The target was dynein axonemal assembly factor 10 (dnaaf10) from Dictyostelium discoideum. Its binding site was a surface of strands and loops that mixed aromatic side chains with polar and positively charged ones.

Target sequence: MSALGESNNKQNGKEILHNYVTKKLTSQPYSCQWIPTSCSVVTVGKKTSGGISKGDIKIHQLEFDDTSGDPKLNLVYENEFTNPFRCLSFFKQANQLQQQDNRKFITGDFNGQISEWDSDICDIPIWGVKGAHQGSISAIDAYADNLVVCGGKDGTIKVYDTRIKPNSANDNNGNNSSPISTFEQTNKSNCWSICTNDNNIIAGFENGDLNIYNLKTNSIQSTTKLNGGICSIDSNDRSNILNQFLITTNKSFISIASFNNNNNNNIEFKDYDINKEPNQTIWSGIYSPWNKKDNENIFTIAQGDGSVSMYRDDCKLIDKVLVSDLPILSLDYSKDRKGLLCCISLKKQLSILISPC

Starting nanobody (VHH) sequence: EVQLVESGGGLVQAGGSLRLFCAASGVTFSSYSMAWLRQAPGKRREWVALISEGGDTDYADSVKDRFTISRDNAKNTVSLQMNSLKPEDTAIYFCATRDAETFADSRYVFDYWGQGTQVTVSS

The predicted pose of the binder on its target:
């Protein structure tokens, strides 16, 4: 498995970004992430049959043919649930490359419910809150062992601690756990993206608002407005998410924000046009966890034209691949195999990519 | 079972008009967003027009001011009035629908599709 991120069989020893294996799924995934300490991917999404939409969870394991060495994605688990899932997050750590024991993940669904799952036994959620939001949960991010931040259609941001059990045994709802913090907006715009650690939350909204919250003071720290709906947010450093963060939009551009201590804690934003066509959606963008040591911040974006592209943090293109003829919605770097990414498309596909990192 | 059936396609002269209809069964039309997309020979399927469950409309730049999408919840139908047709409008036109869920880009997120109806615009 480590050989995938170190695929040195390319011409002149140079790895290029390419589609390694693709599998057609029986449902529409909306989010994908690698299971820590594994070569397995969780996808969550919507399965529609007979006019009824249900949520599903699938786990695929990347395997290789014993004879040819050719890659394949084996479905090792699937199950259906009442509500379609919109988003998922494993618990992020301050050092993303450090081995972690926590293989739990959180889902947000179309009906405002959050649920926690053990990736080894996904039949029944181990924790959850019904009605965490009015309407769909569009964004969720989890940190350390217990911190969950969610946002959605009602424009609120809610913070939960999974160590706090649902309501007591004389009420079977299990869904009445109170958030430890709630942040509301005057505009009530849909929250499409969240990046969190134990000090700060960065939240992005459909109307272009970008809010930074301070968890220590339980208050808003900064507001900014971009000229496009904010589709995703990722930070280069989970121990300090304000160091540098990547913002993708639905207006053909991205923004790279960085914190400047020398300038009274001002956040500086640099916008980069990614696509010449107007109103193109950059659905997701994430930093590589592998290049931190060289002071190089490399990120990868997934676009509505079906492409995946890698950039340096000055927005110089490293490489690009066409993965699908429909939008790529979600992608994730493996923290266990250098250069290995997963992504999913609106063509019901799960793809594994190999990158130069 | 959800079914979408398009009708009203055909051959028309450039500059002419045509009205497409899409009848939906197996869904409550008023709870769904409806859209028209089209695919010309050898080209990708392209979004044309959307009407939300609340009646808000949006159009591709190439058809704005020439095409009008509308819905009739009582008849469980959506229609596309196409005026000032050009040869470039020649395509198979598809009706599509989804629930009211919103995404960062809803132009291609659909649960159900019709089989399509051919529109040919002669020069």
């Amino acid at each position: 498995m480590s050989a995938l991120g170190e695929s040195n069989n390319k011409q002149n020893g140079k790895e290029i970004l390419h589609n390694y294996v693709t599998k057609k799924l029986t449902s529409q995934p909306y989010s994908c992430q690698w299971i820590p300490t594994s070569c397995s991917v969780v996808t969550v999404g919507k399965k529609t049959s007979g006019g009824i939409s249900k949520g599903d969870i699938k786990i695929h394991q990347l395997e290789f043919d014993d004879t040819s060495g050719d890659p394949k994605l084996n479905l090792v688990y699937e199950n259906e649930f009442t509500n379609p899932f919109r988003c998922l997050s494993f618990f992020k750590q301050a050092n993303q490359l450090q081995q972690q024991d926590n293989r739990k993940f959180i889902t947000g669904d179309f009906n405002g419910q959050i649920s926690e799952w053990d990736s080894d036994i996904c039949d029944i959620p181990i924790w959850g809150v019904k009605g965490a939001h009015q309407g769909s949960i569009s964004a969720i991010d989890a940190y350390a062992d217990n911190l969950v931040v969610c946002g959605g259609k009602d424009g609120t941001i809610k913070v939960y601690d999974t160590r706090i059990k649902p309501n007591s045994a004389n009420d079977n709802n299990g869904n009445n756990s109170s958030p430890i913090s709630t942040f509301e907006q005057t505009n009530k715009s849909n929250c499409w993206s969240i990046c969190t650690n134990d000090n700060n939350i960065i939240a992005g909204f459909e109307n272009g608002d970008l809010n930074i919250y301070n968890l220590k003071t339980n208050s808003i720290q900064s507001t900014t407005k971009l000229n496009g709906g904010i589709c995703s947010i990722d930070s280069n450093d989970r121990s300090n998410i304000l160091n540098q963060f990547l913002i993708t939009t639905n207006k053909s551009f991205i923004s790279i924000a960085s914190f400047n201590n020398n300038n009274n804690n001002n956040i500086e934003f640099k916008d980069y046009d990614i696509n010449k066509e107007p109103n193109q959606t950059i659905w997701s963008g994430i930093y590589s966890p592998w290049n931190k040591k060289d002071n190089e911040n490399i990120f990868t974006i997934a676009q509505g034209d079906g492409s995946v592209s890698m950039y340096r943090d000055d927005c110089k293109l490293i490489d690009k691949v066409l993965v699908s003829d429909l939008p790529i919605l979600s992608l994730d770097y493996s923290k266990d195999r250098k250069g290995l990414l997963c992504c999913i498309s609106l063509k019901k596909q799960l793809s594994i990519l190999i990158s130069p990192c | 079972e959800v079914q979408l059936v398009e009708s009203g396609g055909g051959l028309v002269q450039a500059g002419g008009s045509l009205r497409l209809f899409c009848a939906a069964s197996g869904v409550t039309f008023s709870s769904y967003s409806m859209a028209w997309l089209r695919q010309a020979p050898g080209k990708r399927r392209e979004w044309v027009a959307l009407i939300s469950e609340g009646g808000d409309t949006d159009y591709a730049d190439s058809v704005k001011d020439r095409f009008t999408i509308s819905r009739d919840n009582a008849k469980n139908t959506v229609s596309l009035q196409m005026n000032s047709l050009k040869p470039e409008d020649t395509a198979i036109y598809f009706c599509a629908t989804r629930d009211a869920e919103t995404f960062a880009d809803s132009r291609y997120v659909f649960d159900y599709w019709g089989q399509g109806t051919q529109v040919t615009v002669s020069s």

All structures were computed rather than measured, and every statement about binding is a prediction drawn from a modeled interface. Residues are numbered sequentially along each chain, not by an antibody scheme.

The starting nanobody met the target through its CDR3 loop. Each variant was made from the working design, the best one up to that point, and compared with it.

The first replacement was A104I. The alanine had rested against target residues W192, C231 and W283, with its backbone hydrogen-bonded to N250. Isoleucine was predicted to diminish binding greatly. The nanobody could no longer be placed reliably, perhaps because the larger, branched side chain did not fit between the tryptophans.

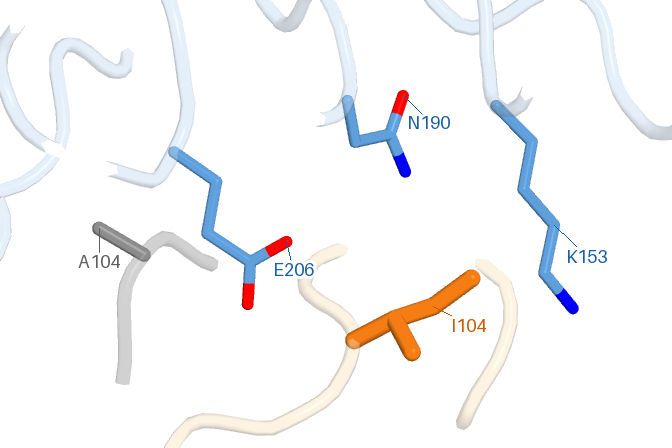
A104I near target K153, N190 and E206, with the old binder laid onto the new pose, the old side chain gray, the new one orange and target residues blue. Only one of the repeated predictions is pictured each time, with dashes for its possible hydrogen bonds; some don't hold up in repeat predictions, and the text doesn't count them.

A104P replaced the same alanine beside target W192, C231 and W283. This variant was predicted to boost binding and became the working design. Proline kept that packing and the backbone hydrogen bond to target N250, so the contacts alone did not explain the gain. Its compact ring may have stiffened the loop in a suitable shape.

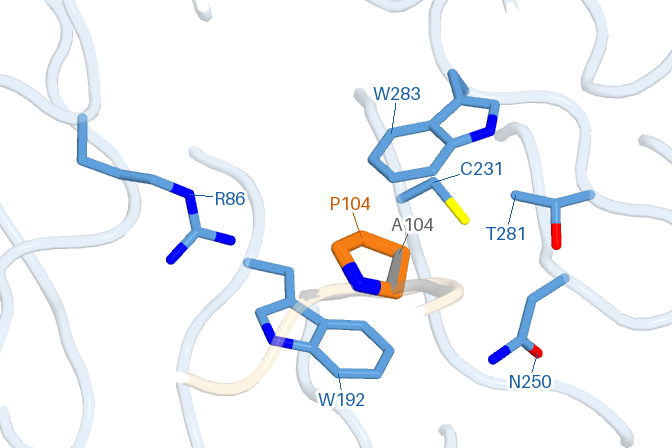
A104P among target W192, C231, N250 and W283.

D99A, E101L and R107S were made together. D99 had formed a salt bridge with target K46, E101 had lain against target F110 and hydrogen-bonded to S136, and R107 had bonded to the target backbone at N279. Predicted binding was sharply diminished, and no dependable pose emerged. Loss of polar contacts was a likely cause, though no single replacement could be blamed.

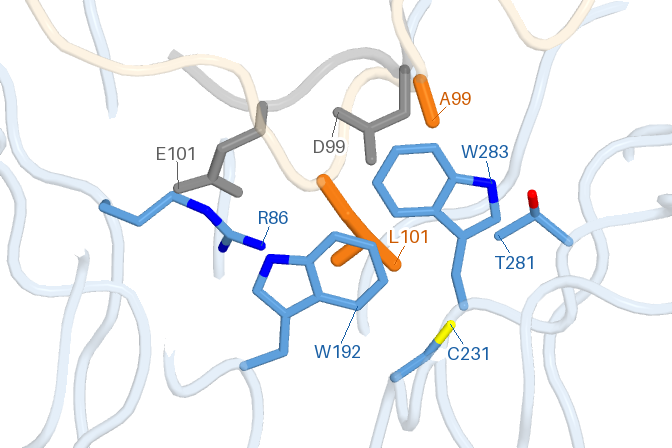
E101L and D99A with target R86, W192 and W283, the old binder laid onto the new pose.

Another variant combined D99Y, D105Q and R107Q. D99 and R107 had engaged target K46 and N279, respectively, while D105 had hydrogen-bonded to target T281 and sat against T281 and W283. The combination was predicted to diminish binding severely. Its placement was too uncertain to read new contacts, but several polar anchors had probably been disturbed at once.

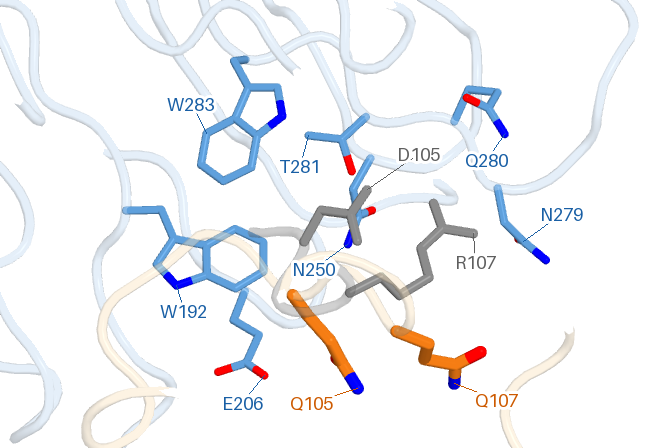
D105Q and R107Q near target N279, T281 and W283.

D105E changed only the aspartate that contacted target T281 and W283. The model predicted greatly diminished binding and gave no trustworthy pose. Glutamate keeps the negative charge but is longer by a methylene group, which suggested that reach and geometry mattered here and that charge alone was insufficient.

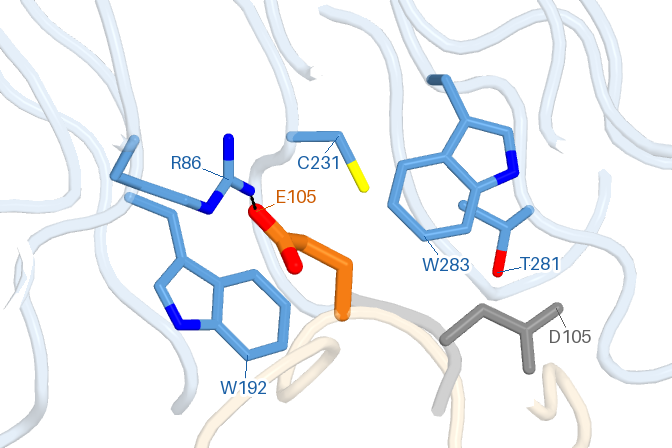
D105E with target W192, T281 and W283.

D105H put a ring in place of the same aspartate, next to target T281 and W283. Histidine, too, was predicted to diminish binding by a wide margin, leaving the nanobody without a settled position. Although histidine can form hydrogen bonds, its bulkier, mostly neutral ring probably could not reproduce the fit of a short carboxylate.

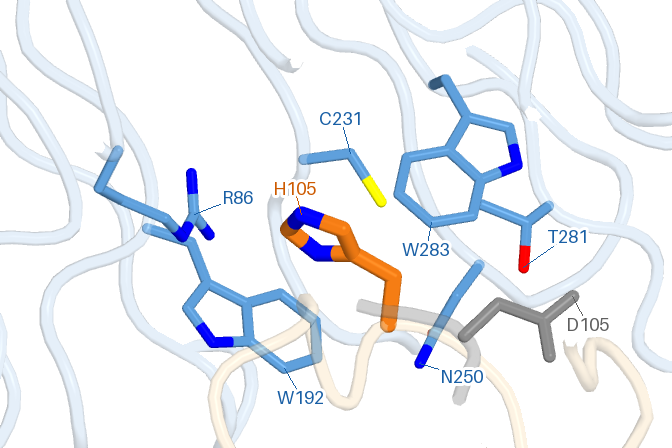
D105H with target C231, T281 and W283.

E101Y, T102W and P104L came next. On the target, E101 had contacted F110 and S136, T102 had hydrogen-bonded to N190, and P104 had nestled against W192, C231 and W283 while bonding to N250. Binding was predicted to diminish steeply, and no reliable complex was obtained. Crowding at binder position 104 would agree with the isoleucine result, but either new aromatic ring could also have contributed.

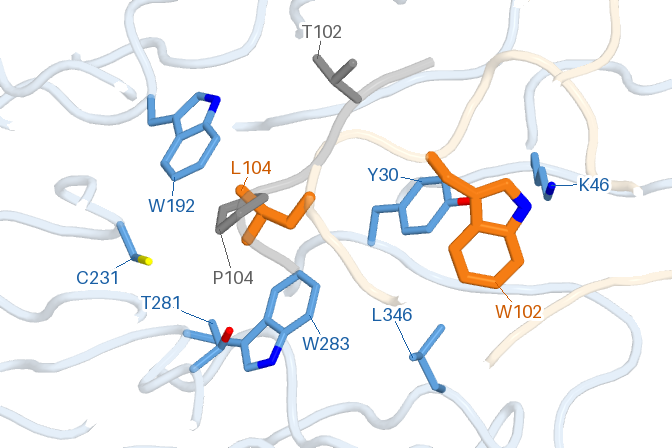
P104L and T102W with target Y30, W192, C231 and W283.

The next variant carried D99E, T102V and F103Y. D99 had paired with target K46, T102 had bonded to target N190, and F103 had leaned on target Y30, R86 and W283. Together these replacements were predicted to boost binding, and all joined P104 in the working design. E99 kept the salt bridge and added a hydrogen bond to target S53. V102 had no steady partner, and Y103 only grazed target R86, W192 and W283. The longer reach of glutamate may have helped, but its effect was not isolated.

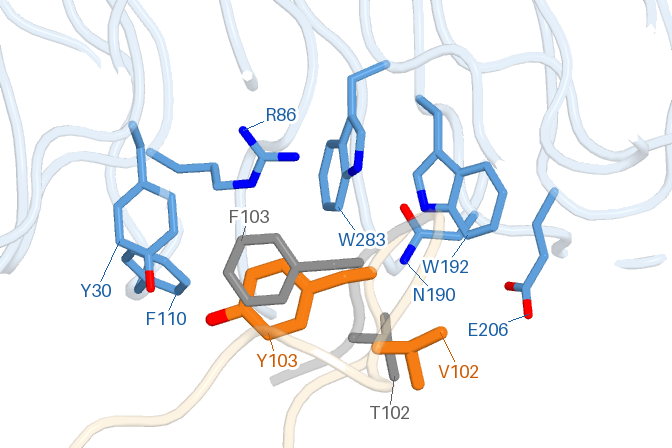
F103Y and T102V among target Y30, R86, N190, W192 and W283.

G26Y, A100F and P104E were then combined. G26, in CDR1, had brushed target G50 and G51, A100 had made no lasting contact, and P104 had sat against target W192, C231 and W283. The variant was predicted to diminish binding strongly and could not be positioned with confidence. Burying a charge between tryptophans would be costly, although the other replacements may have shared responsibility.

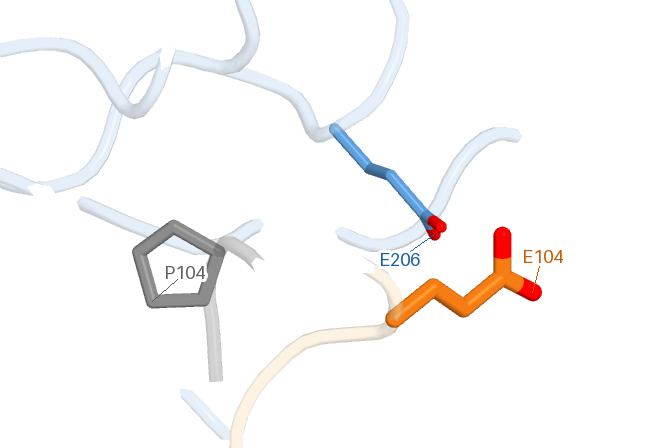
P104E and target E206, with the old binder laid onto the new pose.

A100F was also tried with Y103E and D105S. A100 had lacked a steady partner, Y103 had lightly touched target R86, W192 and W283, and D105 had engaged target T281 and W283. Predicted binding diminished greatly, and the pose shifted. F100 lay against target K46, S53, P84 and F110, E103 hydrogen-bonded to target R86, N190 and W192, and binder E53 gained a salt bridge with target K153. However, E103 sat near the like charge of target E206, S105 lost the bond to target T281, and R107 lost its bond to target N279. The repulsion and lost anchors apparently outweighed the new contacts.

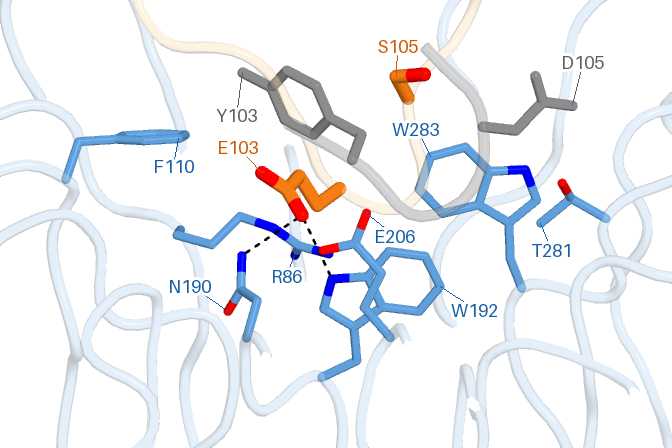
Y103E and D105S with target R86, N190, W192, E206, T281 and W283.

V27F, A100Y and V109I were introduced together. Neither V27 nor A100 had touched the target consistently, whereas V109 had rested on target L346. The model predicted a boost in binding, and this variant became the working design. Y100 settled against target P84 and F110, I109 reached target W283 as well as L346, and F27 skimmed target G51, against which binder Y112 now also lay. The larger side chains plausibly covered more nonpolar surface, though the credit could not be divided among them.

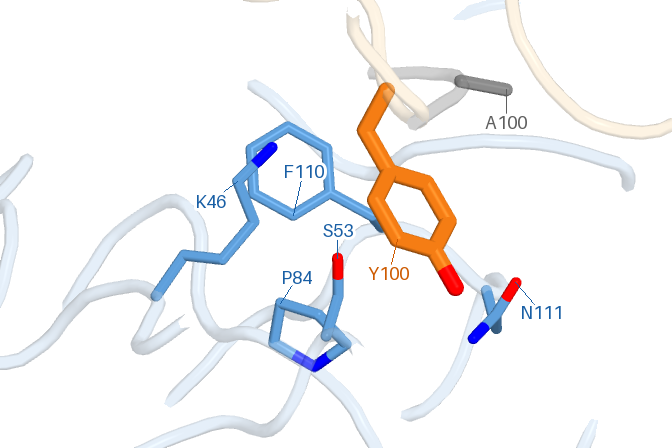
A100Y near target K46, S53, P84 and F110, with the old binder laid onto the new pose.

R107Y replaced the arginine that hydrogen-bonded to the backbone of target N279. It was predicted to diminish binding, though less drastically than the earlier losses. Y107 found no stable contact, while binder Y112 gained one with target T48. The long, flexible arginine probably delivered a hydrogen bond donor to a place that the rigid tyrosine could not reach.

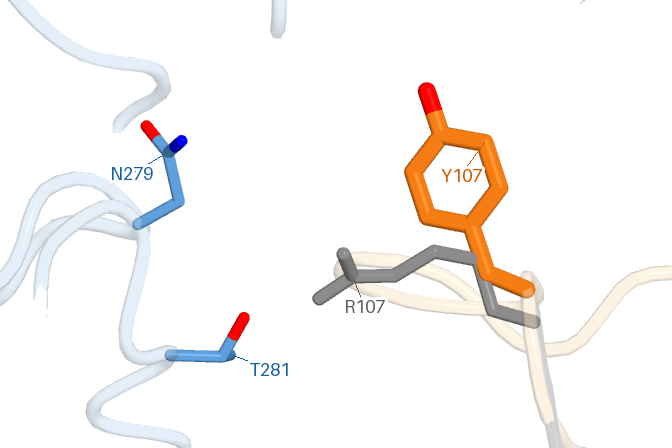
R107Y beside target N279 and T281.

G26L, Y32L and E99A altered both CDR1 and CDR3. G26 had lightly contacted target G50 and G51, Y32 had hydrogen-bonded to the backbone of target G51, and E99 had bonded to target S53. This set was predicted to diminish binding heavily. Neither leucine held a contact, and A99 scarcely reached S53. Elsewhere, binder I109 lost target W283, while binder R44 gained a salt bridge with target D325. Removing the hydrogen bonds to this stretch of the target was the likeliest explanation.

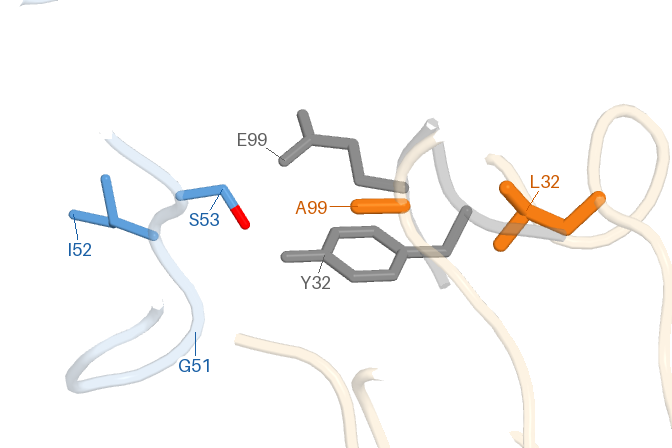
E99A and Y32L beside target G51, I52 and S53.

F27T, R107S and Y112I formed another variant. F27 had grazed target G51, R107 had bonded to target N279, and Y112 had lain against G51 while hydrogen-bonding to its backbone. In the prediction, binding was greatly diminished. I112 kept the packing without the hydrogen bond, and T27 and S107 had no steady partners. The binder's N-terminus gained contacts with target G50 and G51, but E99 lost its bond to target S53 and D105 let go of target T281. The replacements seemed to have unsettled the loop beyond their own positions.

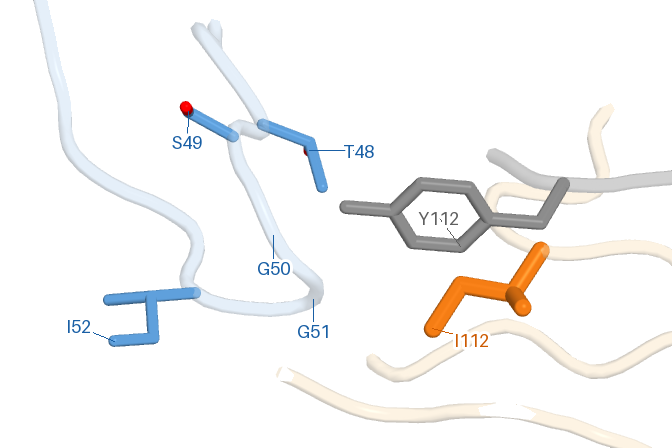
Y112I beside the target segment from T48 to I52.

The best design overall carried V27F, D99E, A100Y, T102V, F103Y, A104P and V109I, which together were predicted to boost binding greatly over the start.

Final sequence: EVQLVESGGGLVQAGGSLRLFCAASGFTFSSYSMAWLRQAPGKRREWVALISEGGDTDYADSVKDRFTISRDNAKNTVSLQMNSLKPEDTAIYFCATREYEVYPDSRYIFDYWGQGTQVTVSS

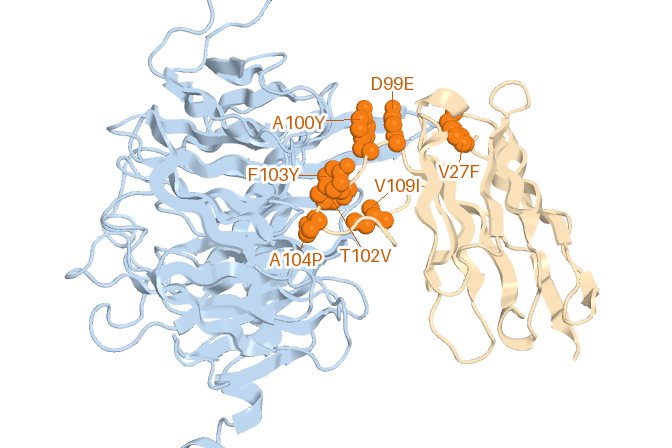
The whole final complex, with the target pale blue, the binder pale orange and side chains that differ from the start shown as orange spheres.

For this target, the predictions favored a CDR3 that covered the aromatic surface with closely fitting side chains. Compact proline suited binder position 104, against target W192, C231 and W283. Around it, though only tested in groups, were tyrosine at 100 on target P84 and F110, and isoleucine at 109 on target W283 and L346. In the final model, valine at 102 also rested on target Y30, R86, F110 and W283, and tyrosine at 103 lay against target N190 and W192.

The predictions also favored polar anchors around this core. The clearest were aspartate at binder position 105 for target T281 and arginine at 107 for the backbone of target N279. Less direct evidence supported glutamate at 99 for target S53 and tyrosines at 32 and 112 for the backbone of target G51. Binder D111, never varied, supplied a salt bridge to target K46. The changes to avoid were a bulky side chain at 104, a larger one at 105 and removal of these hydrogen bonds, along with, more tentatively, a negative charge at 103 or 104.